Designing a minibinder against ubiquitin domain-containing protein 7SL RNA1

A phenylalanine on one of the target's strands offers its ring to a binder, flanked by a second phenylalanine and by loops bearing leucine, isoleucine and valine. The target is ubiquitin domain-containing protein 7SL RNA1 from Brassicaceae, possibly just one domain of it, and the binder is a 92-residue helical miniprotein. All structures here are computed, and each change's effect is inferred from prediction, not measured.

Target sequence: MKLFFGEILSGSSFEIEVDKSDTLLLVKQKIEKSQNIPVSKQFLAVNGVVILRDDLNVEQCQIVQESRLQVFISPEQKNPNHNNDQVIQTSSTVQFS

Starting binder: PSEEEILRRLERFLRGAEKSMDKLFDEILKKKSPKKRKKILKEKRMYIRFFKSLIRAIFEEGGGGSEETFKELEDIFVAFKRAIRKKYEKED

In silico complex, binder last:
């Protein structure tokens, strides 16, 4: 079934194809692949209620096609230079977590 | 600290966060046209509702009450406010 997500702050929407047996982790992974948003930055809400348990599946969360789905994307927390007032390099964009 | 004291600390955090959001949106509304006020206030209510749900969920999952948990709550609130400021950065 197709689920429609709204990003909380931008108001943008997108759709993700899911099965009832998909875990929320798999749903986040599909969002990551489709929207290029890291799973670690995603917070999902169903009908205004945030669900952090990624081990629950779509059916267990009582998600249906008419559910109001939202995602909050946490901003980037830090760049690699860690407040040392270093000059930012252009091509050194390798990130590690 | 007792469970009751920990829950009171959480409620104080949520009340303080809501007041901080009120101040942020007061500042935002000063920079926006009056025509957009109703829409922005509707968005404010949605953001506060979402934030409270997020904070309660993190508190419950983290086992509640540790200093590490409250630091995480503060970090998320700071990040949430930063994202809101960026959304409304453009003036009309």
């Amino acid at each position: 079934m197709k689920l429609f997500f709204g990003e909380i702050l931008s108001g943008s929407s997108f759709e993700i194809e899911v099965d009832k047996s998909d875990t929320l982790l798999l749903v986040k992974q599909k969002i990551e692949k489709s929207q290029n948003i890291p799973v670690s930055k995603q917070f999902l809400a169903v009908n205004g209620v945030v669900i952090l348990r990624d081990d629950l599946n779509v059916e267990q969360c009582q998600i249906v096609q008419e559910s109001r789905l939202q995602v909050f994307i946490s901003p980037e927390q830090k760049n690699p230079n860690h407040n040392n007032d270093q000059v930012i390099q252009t091509s050194s964009t390798v990130q590690f977590s | 600290p007792s469970e009751e004291e920990i829950l009171r600390r959480l409620e104080r955090f949520l009340r303080g966060a809501e007041k901080s959001m009120d101040k942020l949106f007061d500042e935002i509304l000063k920079k926006k046209s009056p025509k957009k006020r109703k829409k922005i206030l509707k968005e404010k209510r949605m953001y506060i509702r979402f934030f409270k749900s997020l904070i309660r969920a993190i508190f419950e999952e983290g086992g509640g009450g540790s200093e590490e948990t409250f630091k995480e709550l503060e970090d998320i609130f700071v990040a949430f406010k930063r994202a809101i400021r960026k959304k409304y950065e453009k003036e009309d």

That central ring is target F72, and the other is F43. The binder initially meets this surface with helices 2 and 3. Every swap is in the binder, and each design is made from and compared with the best so far, the incumbent.

The first design swaps E to W at position 61, F to Y at 80, I to L at 84 and K to R at 87. E61 rests on target L52 and F80 on F72, while I84 grazes target L9 and K87 lies against L9, hydrogen bonding to its backbone. Predicted binding is reduced, so the start remains the incumbent. W61 still meets L52, but the binder shifts, Y80 only skims F72, L84 and R87 find no steady partner, and binder A79 leaves P75. Loosening of helix 3 probably explains the loss.

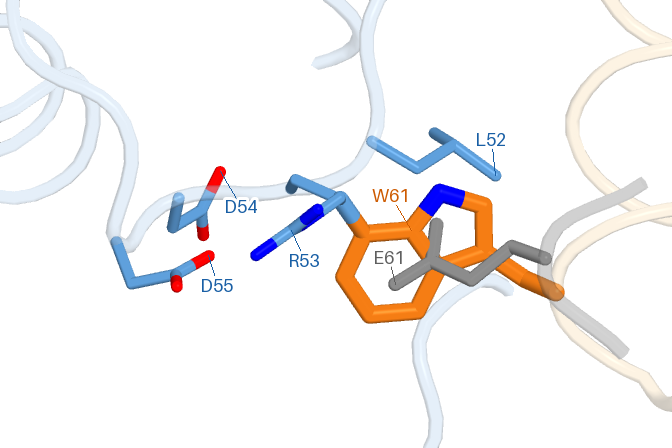
E to W at position 61 near target L52, R53, D54 and D55, with the old side chain gray, the new one orange and target residues blue. In every panel, a dashed line is a polar contact in that particular model; the text goes by what most predictions agree on, which may be fewer bonds.

Next come F to I at position 50, F to L at 80 and A to D at 83. Binder F50 sits among target I8, A45, V50 and F72, F80 touches F72, and A83 touches P75. The modelled effect is unfavorable. In a shifted pose, I50 reaches only target I8 and G48, L80 meets L9 and F72, and D83 moves to L9. Isoleucine may cover too little of the patch, and a carboxylate makes a poor neighbor for leucine.

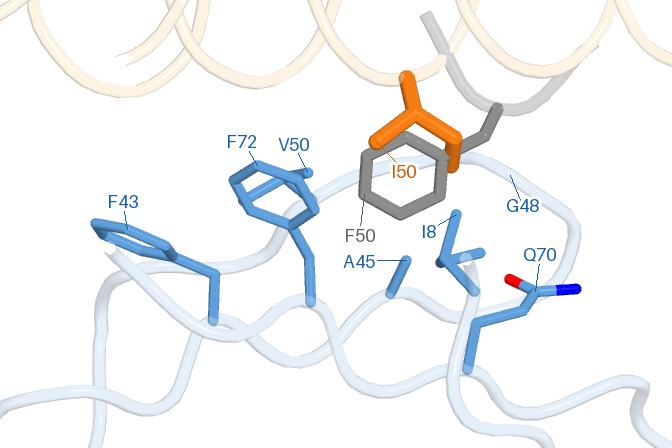
F to I at position 50, with target I8, A45, G48, V50 and F72.

With L to F at position 54, where the helix 2 leucine nestles against target F43 and V50, the binder is expected to bind much less tightly. No reliable placement emerges. Since this swap stands alone, it suggests that a greasy side chain is not enough here: a rigid ring apparently cannot fit where leucine does.

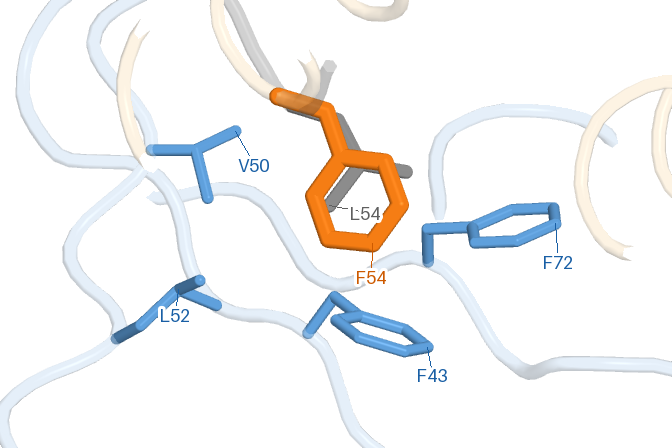
L to F at position 54, overlaid on the incumbent's pose beside target F43, V50, L52 and F72.

Another design pairs L to Q at position 54 with A to L at 79, changing the residues against target F43 and V50 and against P75, respectively. The pair is a large predicted setback, again without a trustworthy pose. Burying a polar amide on a nonpolar patch is a plausible cost, though L79 may contribute.

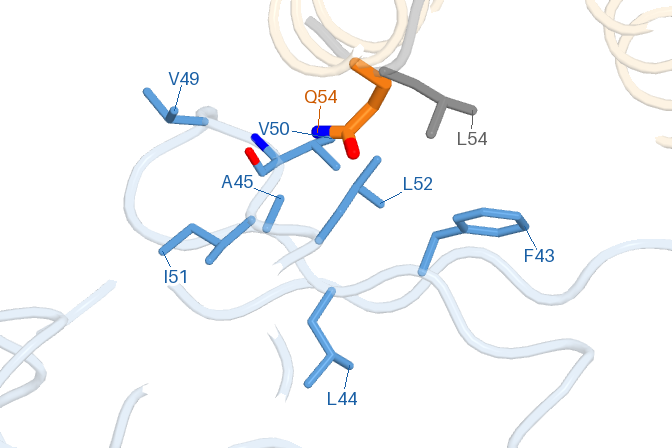
L to Q at position 54, overlaid on the incumbent's pose beside target F43, A45, V50 and L52.

Now take M to I at position 46 and V to L at 78. M46 just brushes target I8 and Q70, and V78 has no regular partner. Computed binding is improved, and this becomes the incumbent. The binder shifts, but neither new residue holds a target contact, so the contacts don't explain the gain.

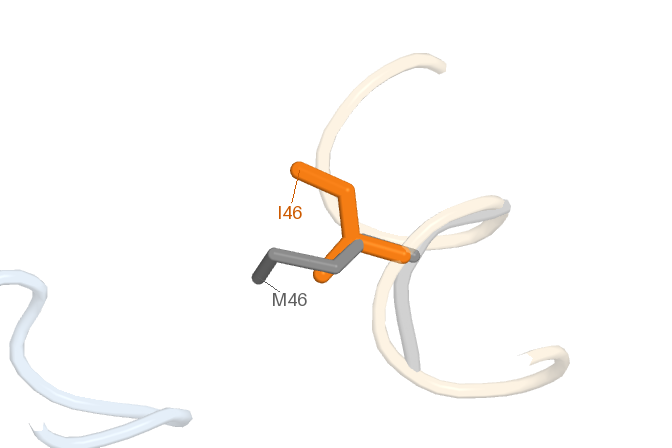
M to I at position 46, with the old binder overlaid on the new pose and no target residue near enough to draw.

A to I at position 79 replaces the helix 3 methyl group lying against target P75. The predicted effect is favorable, and the swap is kept. As the pose adjusts, I79 covers both P75 and E76. The larger, branched side chain probably fills space along this loop that alanine leaves open.

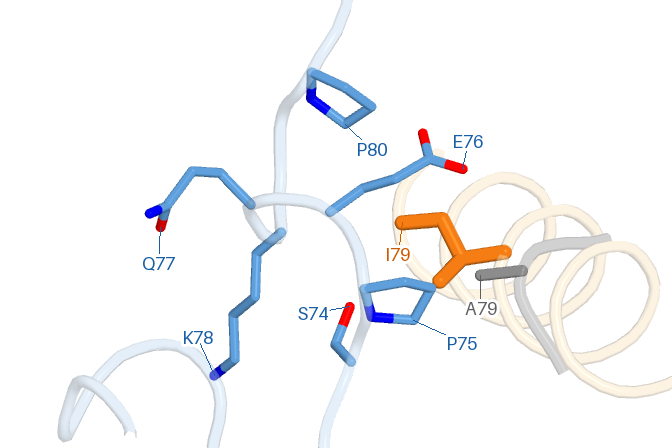
A to I at position 79, beside target S74, P75, E76 and Q77.

The following design has G to Q at position 16, I to R at 76 and R to M at 85. Of the old residues, only I76 engages the target, at F43. This binder is expected to bind more tightly and takes over as incumbent. R76 keeps F43, lies along target K78 and hydrogen bonds to the backbones of Q77 and K78, while Q16 and M85 make no steady contact. The shifted pose also brings binder F50 onto F43 and A83 onto F72. Arginine's long stem and polar tip seem suited to this edge, although the swap is not tested alone.

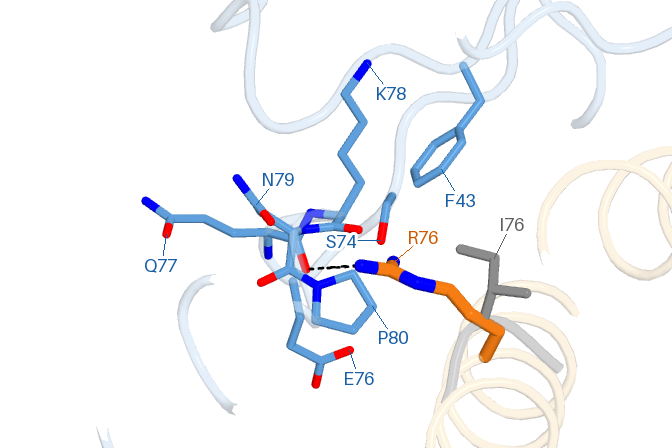
I to R at position 76, with target F43, S74, Q77 and K78.

P to K at position 34, D to K at 75 and D to Q at 92 all change residues with no lasting target contact. Together they are about neutral for predicted binding, and the incumbent stays. The replacements find no partners either. Binder R76 loses its packing on F43 and K78 and its bond to Q77, which hints that those contacts are dispensable.

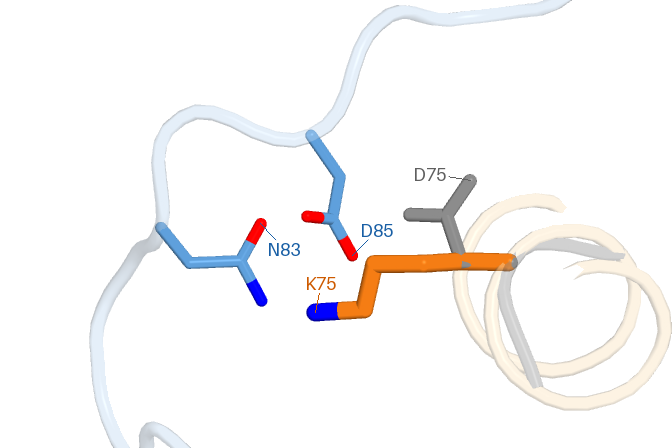
D to K at position 75 near target N83 and D85, with the old binder overlaid on the new pose.

Then come F to K at position 50, E to R at 72 and K to E at 87. Binder F50 now spans target I8, F43, A45, V50 and F72, binder E72 has no steady partner, and K87 holds target L9. Modelled binding is sharply reduced, with no dependable pose. A charge in the middle of the hydrophobic patch is the likeliest problem, though glutamate also cannot donate lysine's hydrogen bond to the L9 backbone.

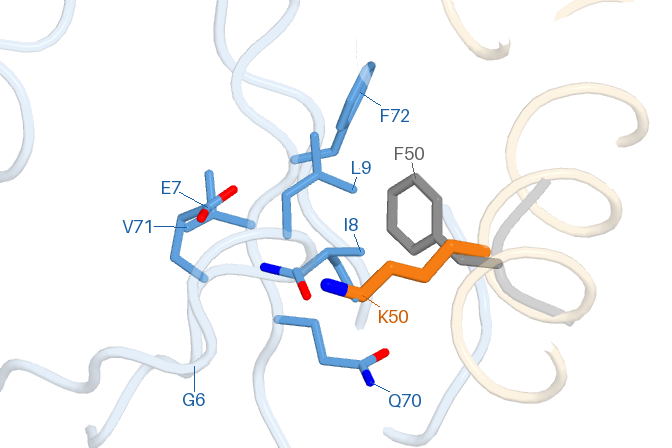
F to K at position 50, overlaid on the incumbent's pose near target I8, L9, Q70 and F72.

Consider F to Y at position 50, E to D at 72 and F to L at 80. F50 covers that same patch, E72 is unengaged, and F80 leans on target F72. The prediction is strongly unfavorable, and the binder finds no convincing placement. Tyrosine's hydroxyl may be stranded among nonpolar groups, but the ring at 80 disappears too, so the blame can't be assigned.

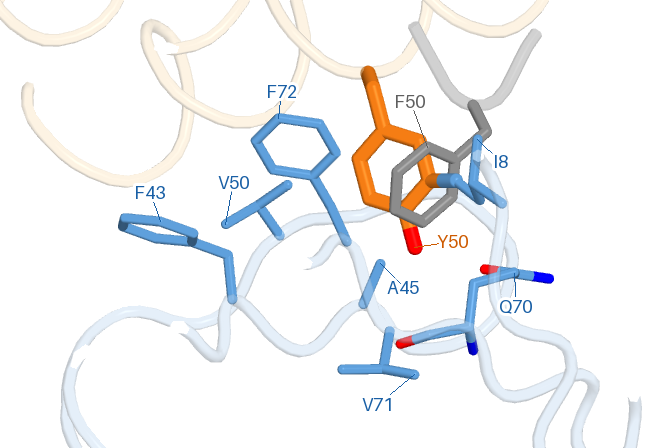
F to Y at position 50, with target I8, F43, A45, V50 and F72.

A to L at position 57 comes with I to L at 79. A57 sits close against target V50 and L52, and I79 against P75 and E76. The binder is expected to bind far less tightly. It docks differently altogether, with L57 on target F96 and L79 on V49. Position 57 probably lacks room for leucine, though both designs carrying L79 fare badly, so that swap is also suspect.

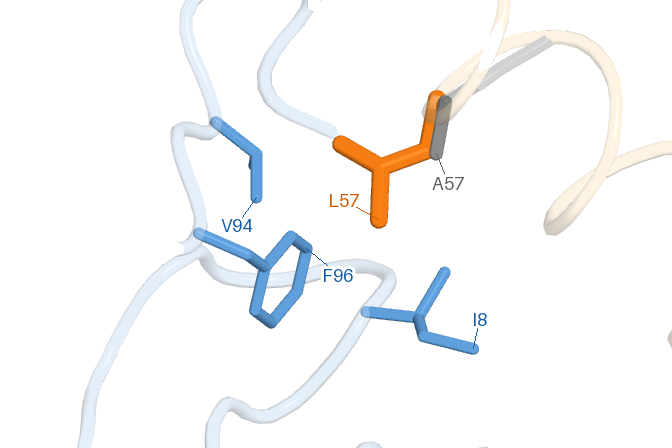
A to L at position 57 near target I8, V94 and F96, with the old binder overlaid on the new pose.

The next pair is Y to I at position 47 and A to G at 83. Y47 covers target I8 and L9 and hydrogen bonds to the L9 backbone, while A83 touches F72 and P75. This is a major predicted setback. I47 retains only the L9 packing and G83 merely grazes L9, although binder F50 picks up target Q70. Losing the hydroxyl, the ring and alanine's methyl likely weakens the grip, and glycine may also loosen helix 3.

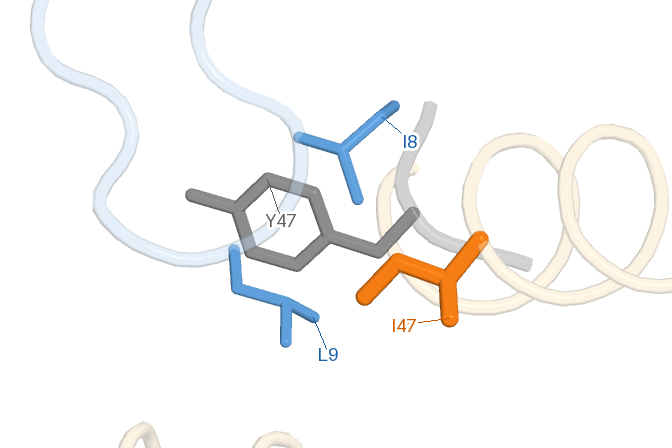
Y to I at position 47, beside target I8 and L9.

E to D at position 61 shortens the side chain resting on target L52. Predicted binding is essentially unchanged, and the incumbent stands. D61 still reaches L52, while binder F50 slips off F43 and K87 stops packing against L9. Length seems to matter little at this rim position.

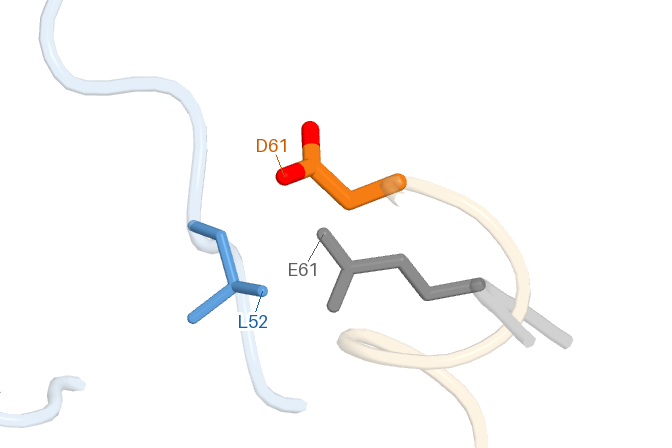
E to D at position 61, next to target L52.

F to M at position 50 is joined by R to W at 76. F50 fills the patch that includes target F43 and F72, and R76 touches F43 and K78 and bonds to the Q77 and K78 backbones. The computed effect is very unfavorable. M50 contacts target I8, A45 and G48 but neither ring, while W76 lies on F43, F72 and S74. The binder shifts, breaking its bonds from Y47 to L9 and from S53 to G48, and pulling I58 off L52. Helix 2 seems to lose its seating, through either swap or both.

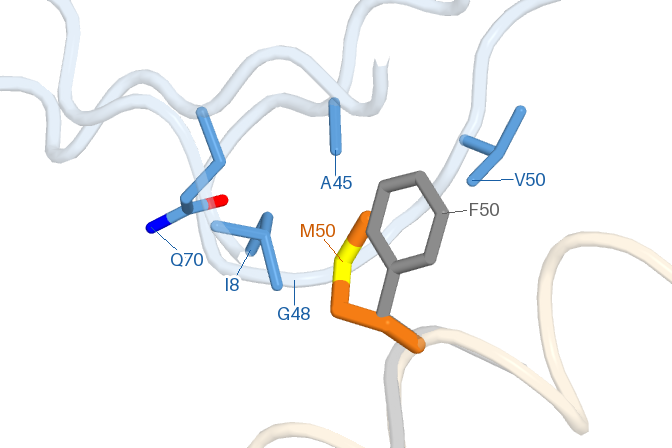
F to M at position 50 near target I8, A45, G48 and V50, with the old binder overlaid on the new pose.

Another design combines F to M at position 51, E to K at 74, K to R at 81 and I to V at 84. Only I84 has a contact to note, a faint one with target L9. This binder is expected to bind more tightly and becomes the incumbent. M51 stays unengaged and V84 still skims L9, but K74 meets target F96 and R81 meets V94. In the shifted pose, helix 1 residues R12 and Q16 hydrogen bond to target S97 and F80 gains I8, while R76 stops packing on K78. Catching the target's C-terminal tail plausibly helps, but no single swap can take the credit.

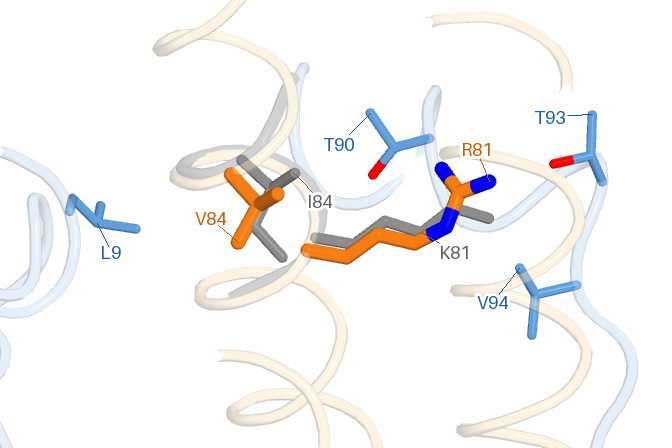
K to R at position 81 and I to V at 84 near target L9, T90, T93 and V94, with the old binder overlaid on the new pose.

Now come A to S at position 57, R to M at 76, R to K at 81 and R to E at 82. A57 touches target V50 and L52, R76 touches F43 and now bonds to S74, R81 rests on V94, and R82 brushes Q86. The set is roughly neutral in the prediction and is not kept. S57 preserves its packing and adds a bond to the V50 backbone, and M76 covers F43 and F72. However, the pose shifts, K81 leaves V94, E82 approaches the like-charged target E76, and both R12's backbone bond and Q16's bond to S97 disappear. Gains and losses may cancel.

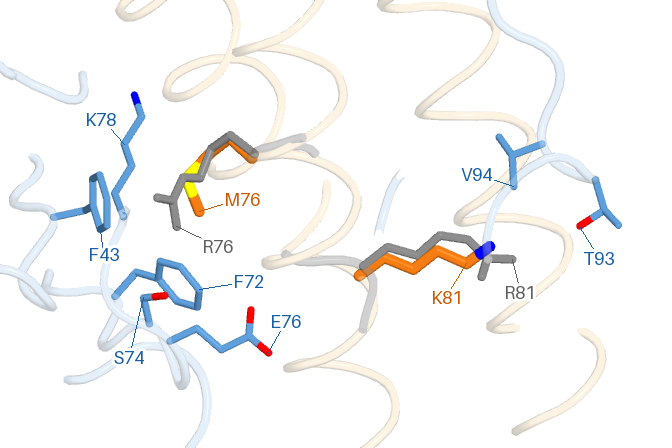
R to M at position 76 and R to K at 81, with target F43, F72, S74 and V94.

Take Q to M at position 16, S to V at 53 and D to E at 75. Q16 lies on target F96 and bonds to S97, S53 sits against target V50 and bonds to the G48 and V50 backbones, and D75 has no steady partner. Predicted binding is greatly reduced, with no credible pose. Valine lacks serine's hydroxyl and may crowd the loop, while methionine gives up glutamine's amide, so either could be responsible.

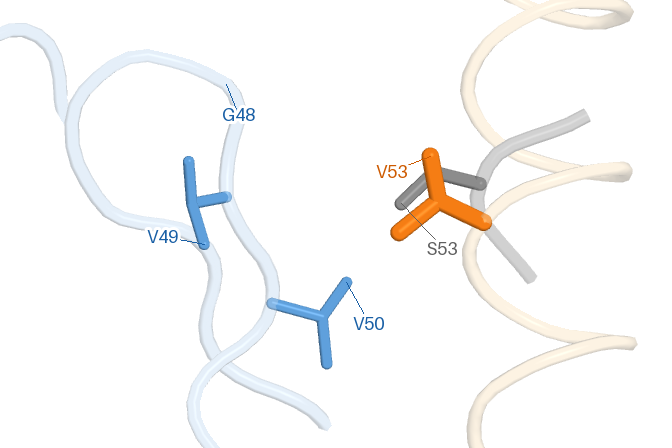
S to V at position 53, beside target G48, V49 and V50.

A to V at position 17, I to L at 46 and F to L at 77 change a residue grazing target F96, one grazing Q70, and a ring lying on V94 and F96, respectively. The modelled effect is unfavorable. L46 gains target I8, but V17 and L77 have no steady partners, binder F13 and Q16 leave F96, and R12 loses its bond to the S97 backbone. The ring at 77 may help hold the tail in place.

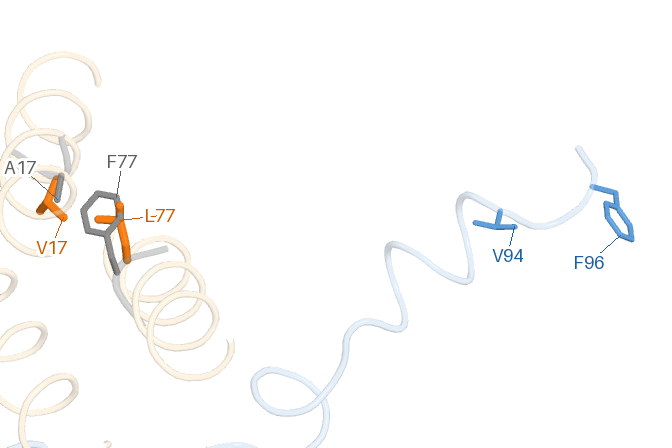
F to L at position 77 and A to V at 17, with target V94 and F96.

The best design overall is therefore the incumbent, carrying Q16, I46, M51, K74, R76, L78, I79, R81, V84 and M85. Its interface is modelled with confidence, and it is predicted to bind far better than the start.

Final binder: PSEEEILRRLERFLRQAEKSMDKLFDEILKKKSPKKRKKILKEKRIYIRFMKSLIRAIFEEGGGGSEETFKELKDRFLIFRRAVMKKYEKED

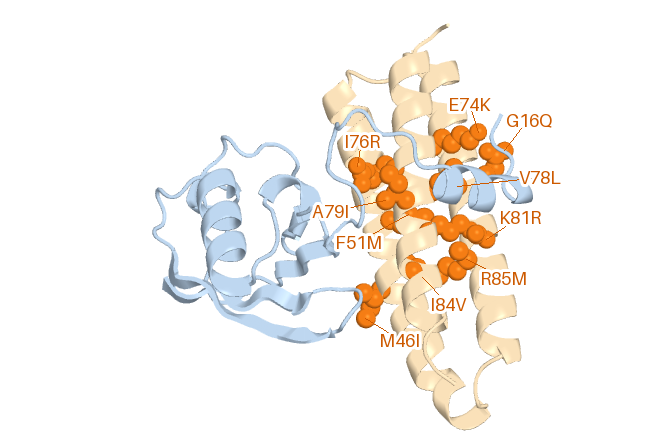
The final complex, with the target pale blue, the binder pale orange and side chains that differ from the start shown as orange spheres.

The predictions favor a closely fitted hydrophobic center: binder F50 across target I8, F43, A45, V50 and F72, L54 on F43 and V50, and F80 on I8 and F72. Every design replacing one of these fares worse, though only phenylalanine at 54 is tested alone. Around them, the preference is for alanine or serine at 57, alanine at 83, and isoleucine at 79 against target P75 and E76, the one gain traceable to a single swap.

At the edges, the models favor hydrogen bond donors facing the target's backbone, with Y47 and K87 at L9 and S53 at G48 and V50. Positions 61 and 76 look more forgiving, accepting aspartate and, alongside other swaps, methionine, respectively. The target's tail from V94 to S97 offers a further, less certain hold for binder R12, F13, Q16, K74, F77 and R81. What the predictions suggest avoiding is polar or charged groups in the center, extra bulk at 54 or 57, and swaps that remove those backbone hydrogen bonds.